The starting design was an 89-residue minibinder modelled against Stage V sporulation protein S, sitting with a helix across the target's helical surface and a strand alongside one of the target's strands. All structures and binding outcomes here came from computer prediction, and none was measured in an experiment.

Target sequence: MEAINGDKQVLRCKSSTDANKLAGSIHSTYQSNPTKDLFLRVIGAGALNQATKAVIISNKFFAKKGIVLAMQPSFQDTEDKTTVIELKVLFIRN

Starting design: QIEIDDGIITVEYNKRRGVLIIRSRRQEIVDEYEEDPSEDAAIDVVASAATAVMMAAKKQGKNNFIVVPVVTEDGDNTTYRIYPIFFNN

This is the structural model for those sequences.
């Protein structure tokens, strides 16, 4: 059943994204499917900053549960000199 | 230019005193009493530091790493540490 839903879930983040709301989405995604890989997809450094902020906000909550969030970026440069980043959110039990 | 250091970027926030301290190998910044930084300001600094580490790593062609933001709370103090961990290719 989980294999049919795919192996990962992707949330898009823009430079205008509310980091608190994205942190809430990270939390709810983990609660619903704690074994499913989670990626934040961003374009450019401004969006990366908002995604990073969301992970840090989430990390305060998860730290109380003994879980540390980490970020693993994968970079892709486009023809337009735009950097596309998939930021894998790692949930590390402490 | 932003250099990647193996040193941890540390941001300390004291909510009772309204103090924000930023440490790296290069500098320490203290903001006390004349402007009361919020915890949101501390988180902004931490996010900017982590973002800068990732962009600097990309510029140097380093594609195999993680960034671990660790938060520790002790009374009125909240400490954020950014740990960049680079793996050999």

On the binder's helix, Glu39, Asp40 and Asp44 formed salt bridges with target Lys60 and Lys53. Binder Ile43, Val46 and Ala47 covered the area around target Thr52 and Ile56, while binder Thr51, Met54 and Met55 gathered around target Leu48. The binder's strand ran past target Ala70 to Phe75, with a backbone hydrogen bond between binder Val67 and target Met71. Each variant was compared with the parent sequence, meaning the best design up to that point, and all edits were to the binder.

The Lys58Gln variant did essentially nothing to predicted binding. Lys58, on the helix, had lain against target Phe75 and Thr83 and formed a salt bridge with target Asp77. Glutamine kept only the Phe75 contact, which suggested that the charge pair contributed little. The edit was not kept.

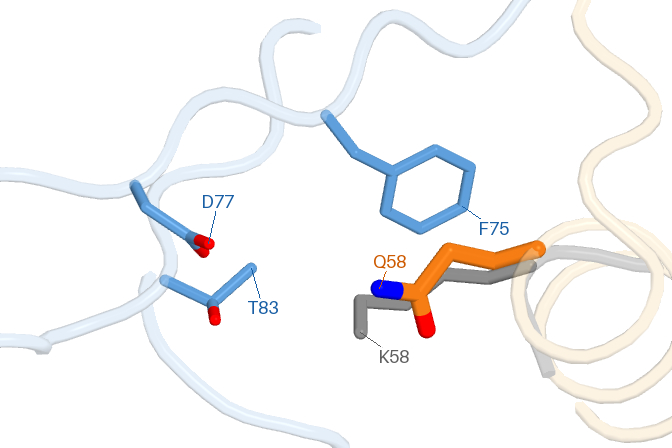
Lys58Gln near target Phe75, Asp77 and Thr83, with the old side chain gray, the new one orange and target residues blue. Each close-up shows one of several predicted models, with close polar atoms joined by dashes; a bond that most other predictions lack is treated as absent in the text.

For Thr51Phe, the predicted verdict was destabilizing for binding. The helix threonine had touched target Leu48 and hydrogen-bonded to target Asn49. Phenylalanine reached target Ala45 and Leu48 but left Asn49, and binder Ser48 lost its own bond to that residue. Binder Met55 and Lys58 also shed contacts, so the ring was probably too bulky for this spot. The parent sequence stayed.

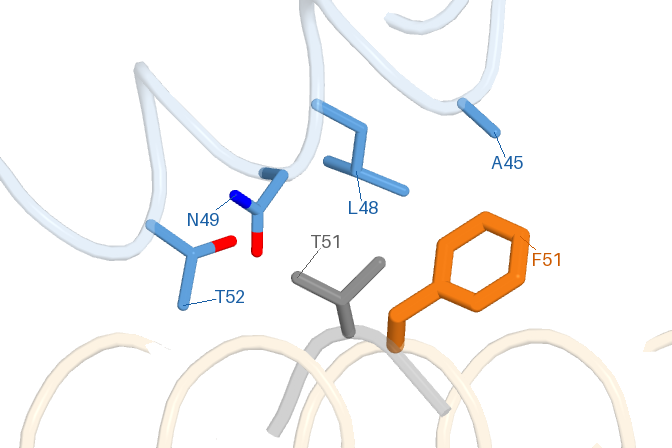
Thr51Phe beside target Ala45, Leu48, Asn49 and Thr52.

Relative to the parent sequence, Ala47Met + Phe65Glu + Val71Ile made the modelled interaction far weaker. The pose shifted, with the longer helix residue at 47 touching target Leu48 and Thr52 instead of Thr52 and Lys53. On the strand, Glu65 gave up the phenylalanine's contacts with target Pro73 and Phe75 for one with Gln72, and Ile71 had no steady partner. The salt bridges from binder Glu39 and Asp44 broke too. Crowding at 47 and lost aromatic packing at 65 were both plausible causes, and the set was dropped.

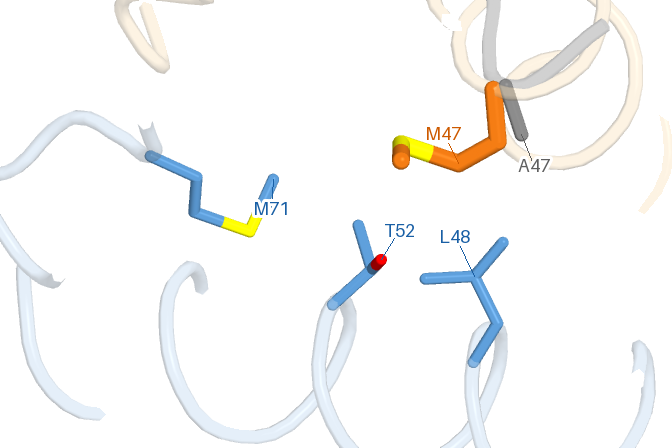
Ala47Met with target Leu48, Thr52 and Met71, the old binder laid onto the new pose.

Between the parent sequence and Ile43Val, neither was predicted to be the better binder. Isoleucine on the helix had touched target Lys53, Ile56 and Ile57, whereas valine, one carbon shorter, reached only Lys53. The extra hydrophobic contact seemed dispensable, but with no gain the edit was left out.

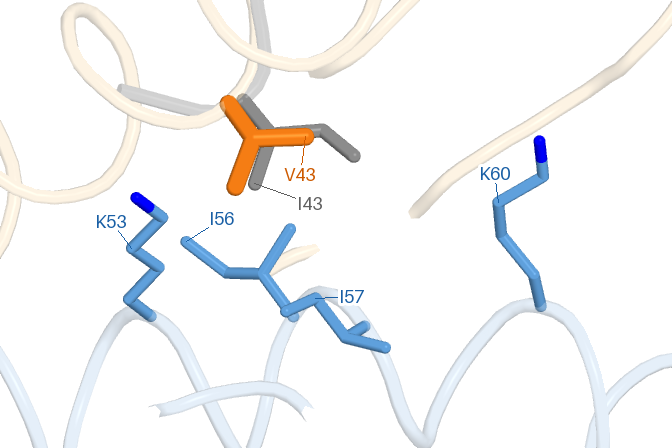
Ile43Val facing target Lys53, Ile56, Ile57 and Lys60.

Gln1Gly + Val46Ala + Val71Ile was predicted to give a tighter binder. Position 1, at the chain's tip, had no steady target contact in either form, and shrinking helix residue 46 left it only grazing target Ile56. On the strand, Ile71 kept valine's contact with target Lys60 and added Asn59. That longer reach may have helped, as may less crowding at 46, but the effects could not be separated. This variant became the parent sequence.

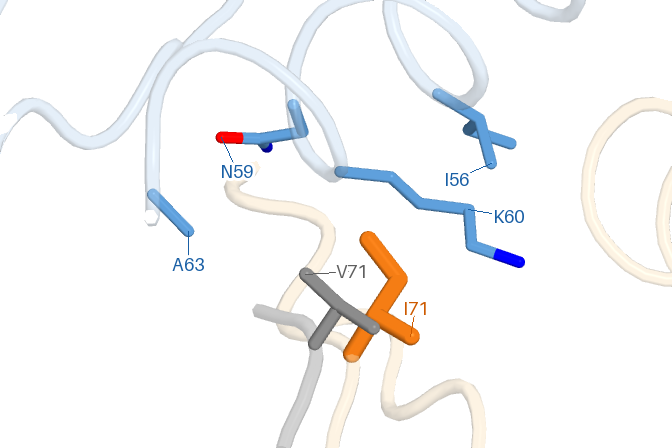
Val71Ile near target Ile56, Asn59, Lys60 and Ala63.

The Glu35Pro variant improved predicted binding. This loop position made no steady contact with the target before or after, and the only interface change was that binder Asp44 stopped packing against target Lys53. The contacts therefore did not explain the gain. Proline restricts the backbone and may have steadied the loop leading into the helix. The edit was carried forward.

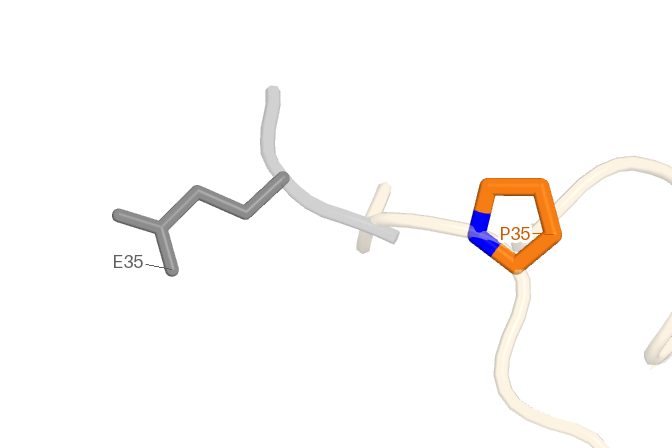
Glu35Pro, with the old binder laid onto the new pose and no target residue close enough to draw.

The computed verdict on Ile66Thr + Pro69Gly was strongly destabilizing for binding. Both edits trimmed the strand. Ile66 had rested on target Gln72, which threonine only brushed. Gly69 kept the backbone hydrogen bond to target Asn59 but lost proline's packing against target Ile56 and Met71. Binder Val67 also lost its packing on Met71, and binder Thr51 its bond to target Asn49. A more flexible strand with less hydrophobic surface probably fitted less well, and neither edit was kept.

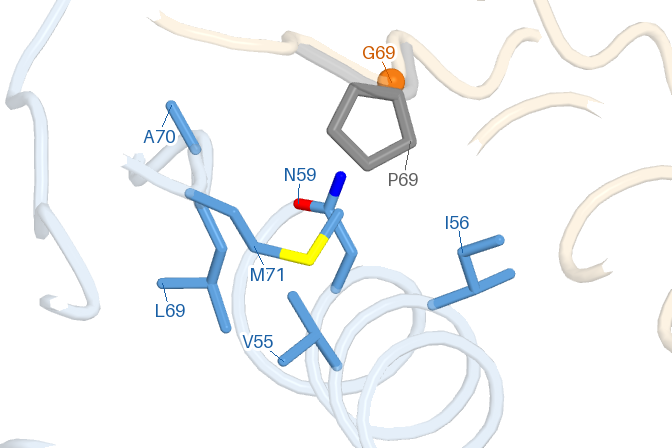
Pro69Gly among target Val55, Ile56, Asn59, Leu69, Ala70 and Met71.

Pro69Arg + Glu73Phe made the predicted interaction far weaker than that of the parent sequence. Arginine gave up all of proline's contacts and only skimmed target Leu69 and Asn94. Farther along the strand, Phe73 found no steady partner where glutamate had paired with target Lys60. Binder Ile66 and Val67 lost packing as well. A long, charged side chain seemed ill suited to the largely nonpolar site at 69, though the lost salt bridge may have shared the blame. The pair was discarded.

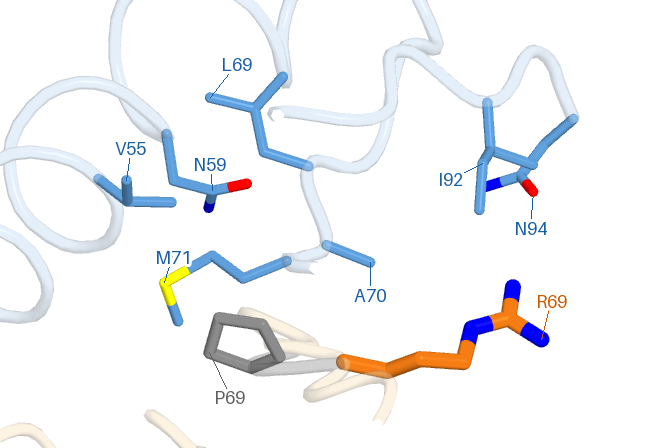
Pro69Arg with target Val55, Asn59, Leu69, Met71 and Asn94.

Of the parent sequence and Met55Glu + Phe65Asp + Val68Ser, the parent was by far the better predicted binder. Met55 on the helix had packed against target Leu48, Phe65 on the strand against target Pro73 and Phe75, and binder Val68 against target Ala70. Their polar replacements made only glancing contacts. Charged and hydroxyl groups are costly to pull out of water and gain little from nonpolar partners, which probably explained the combined loss. The set was not adopted.

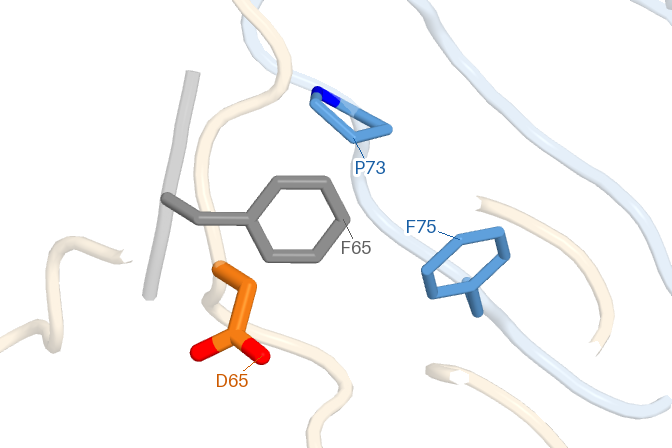
Phe65Asp opposite target Pro73 and Phe75.

Met54Lys + Glu73Gln was predicted to make a far looser binder, and no reliable pose emerged. In the parent sequence, helix residue Met54 had nestled among target Leu48, Thr52, Met71, Pro73 and Leu87, and binder Glu73 had formed a salt bridge with target Lys60. Putting a charge into that hydrophobic pocket was the likelier cause, although neither edit was tested alone. Both were dropped.

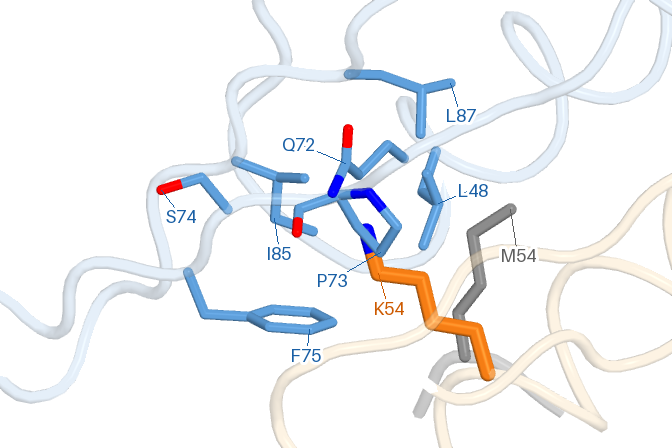
Met54Lys near target Leu48, Pro73, Phe75, Ile85 and Leu87, the variant laid onto the earlier design's pose.

The Val67Leu variant reduced predicted binding. Leucine preserved the strand's backbone hydrogen bond with target Met71 but lost valine's side-chain packing against it. Valine branches close to the backbone and favors strands, so shape seemed to matter here beyond hydrophobicity alone. Valine stayed.

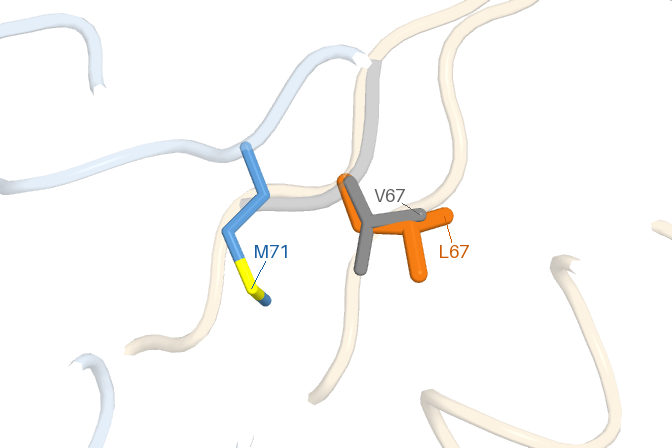
Val67Leu next to target Met71.

Ala47Lys + Pro69Lys was predicted to be severely destabilizing for binding, and the complex could not be placed with confidence. Ala47 had sat close against target Thr52 and Lys53, and Pro69 against target Ile56 and Met71. Each edit put a long, positive side chain where a compact one had been, and Lys47 may also have been repelled by target Lys53. Neither was carried forward.

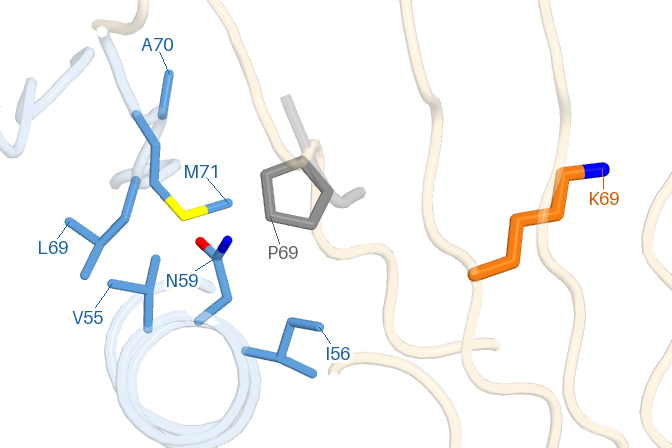
Pro69Lys near target Val55, Ile56, Asn59 and Met71, the variant laid onto the earlier design's pose.

Relative to the parent sequence, Lys58Arg made the modelled interaction neither stronger nor weaker. Arginine kept the contact with target Phe75 and the salt bridge with target Asp77 but no longer touched target Thr83. As with glutamine, the position appeared to tolerate any of these side chains that still covered Phe75. The parent sequence was unchanged.

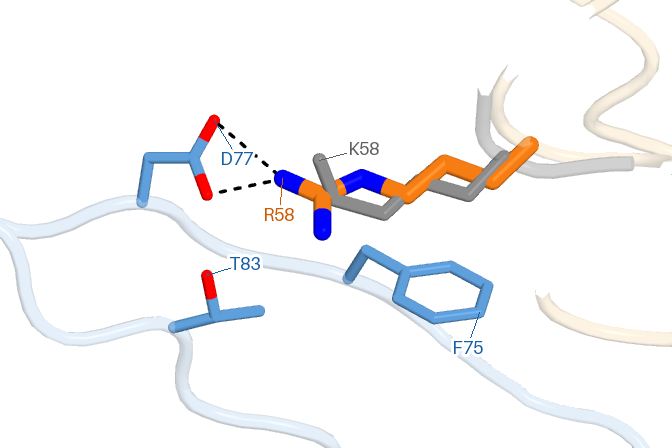
Lys58Arg beside target Phe75, Asp77 and Thr83.

Between the parent sequence and Lys58His + Ile71Thr, the better predicted binder was the variant. Histidine lay against target Phe75 and Asp77 and replaced the salt bridge with a hydrogen bond to Asp77. Thr71 left target Asn59 and only grazed target Ile56. Elsewhere, binder Asn63 gained contact with Phe75 and binder Ile43 with Ile56, while binder Thr51 lost its hydrogen bonds and touched target Ala45. A ring that can also hydrogen-bond plausibly suited the aromatic and acidic pair, but the credit could not be divided. Both edits entered the parent sequence.

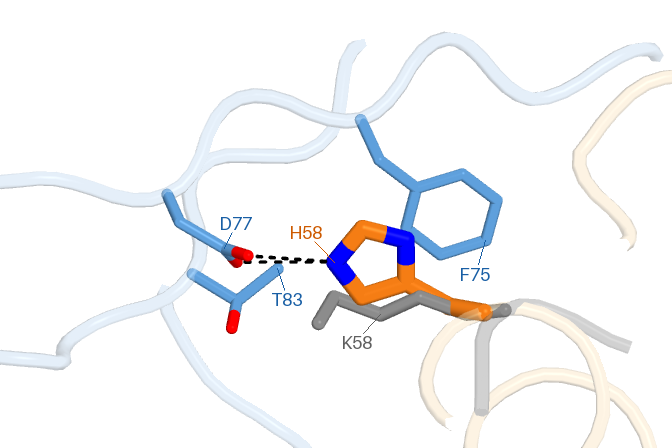
Lys58His with target Phe75, Asp77 and Thr83.

Glu39Pro + Ala50Val + Ile66Tyr gave a looser binder in the prediction. Proline removed the helix's salt bridge with target Lys60. Val50 pressed on target Thr52, which alanine had hardly reached, and Tyr66 kept the strand's contact with target Gln72. Binder Met54 meanwhile lost target Thr52 and Met71, perhaps because the larger residue one turn away displaced it. That or the missing charge pair could have accounted for the decline, and the set was dropped.

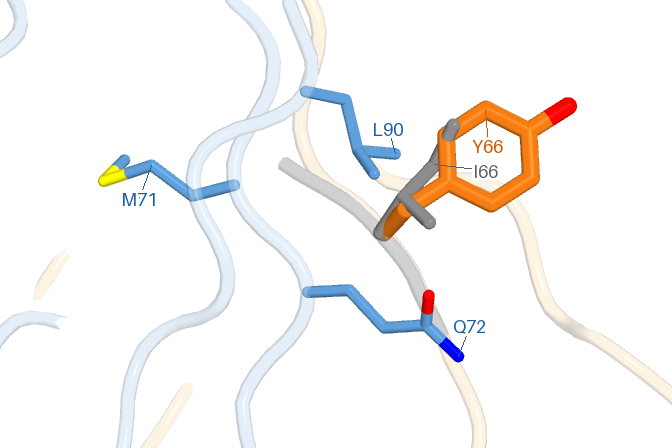
Ile66Tyr near target Met71, Gln72 and Leu90.

The Asn63Ala + Pro69Met variant sharply reduced predicted binding. Alanine removed the loop's contact with target Phe75. Met69 kept the bond to target Asn59, added a backbone bond with target Leu69, and packed against target Val55, Ile56 and Met71. Yet binder Val67 lost its packing on Met71, and binder Met54 lost target Thr52. The new contacts may have come at the expense of neighboring ones, or of a backbone shape that proline had held. Neither edit was kept.

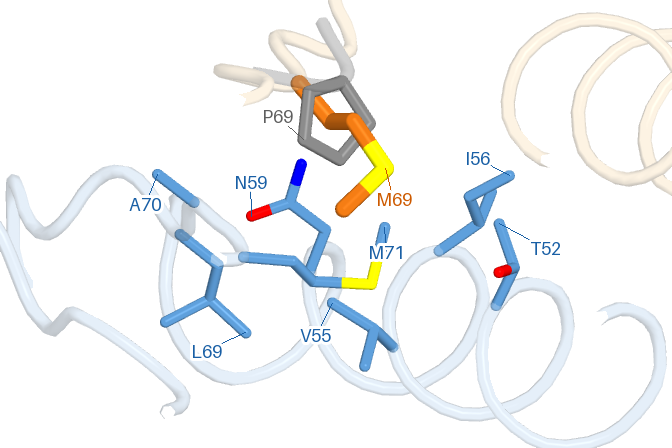
Pro69Met among target Val55, Ile56, Asn59, Leu69 and Met71.

The best design overall carried Gln1Gly + Glu35Pro + Val46Ala + Lys58His + Val71Thr, with position 71 having passed through isoleucine. It was predicted to bind far better than the starting design, and its interface was modelled with confidence.

Final design: GIEIDDGIITVEYNKRRGVLIIRSRRQEIVDEYEPDPSEDAAIDVAASAATAVMMAAHKQGKNNFIVVPVTTEDGDNTTYRIYPIFFNN

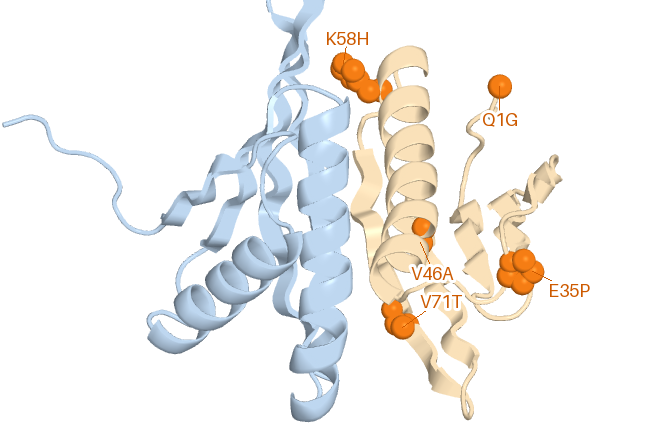
The final complex, with the target pale blue, the binder pale orange and the side chains that differ from the start as orange spheres.

The predictions favored a hydrophobic center, with binder Met54 and Met55 against target Leu48, binder Phe65 against target Pro73 and Phe75, and binder Val67 bonded to and packed against target Met71. They favored compact residues where the chains came close, namely binder Ala47, Thr51 and Pro69. Every variant that replaced Pro69 fared far worse, though each carried a second edit. Around this center, they favored keeping acidic binder Glu39 and Asp44 opposite target Lys60 and Lys53.

Binder positions 43 and 58 were more forgiving, and the preferred combination was histidine at 58, facing target Phe75 and Asp77, with threonine at 71. Proline in the loop at 35 helped without touching the target. The predictions argued against bulk at 51 and leucine at 67 and, on the evidence of combined edits, against long side chains at 47 and charges at 54, 55, 65 or 69.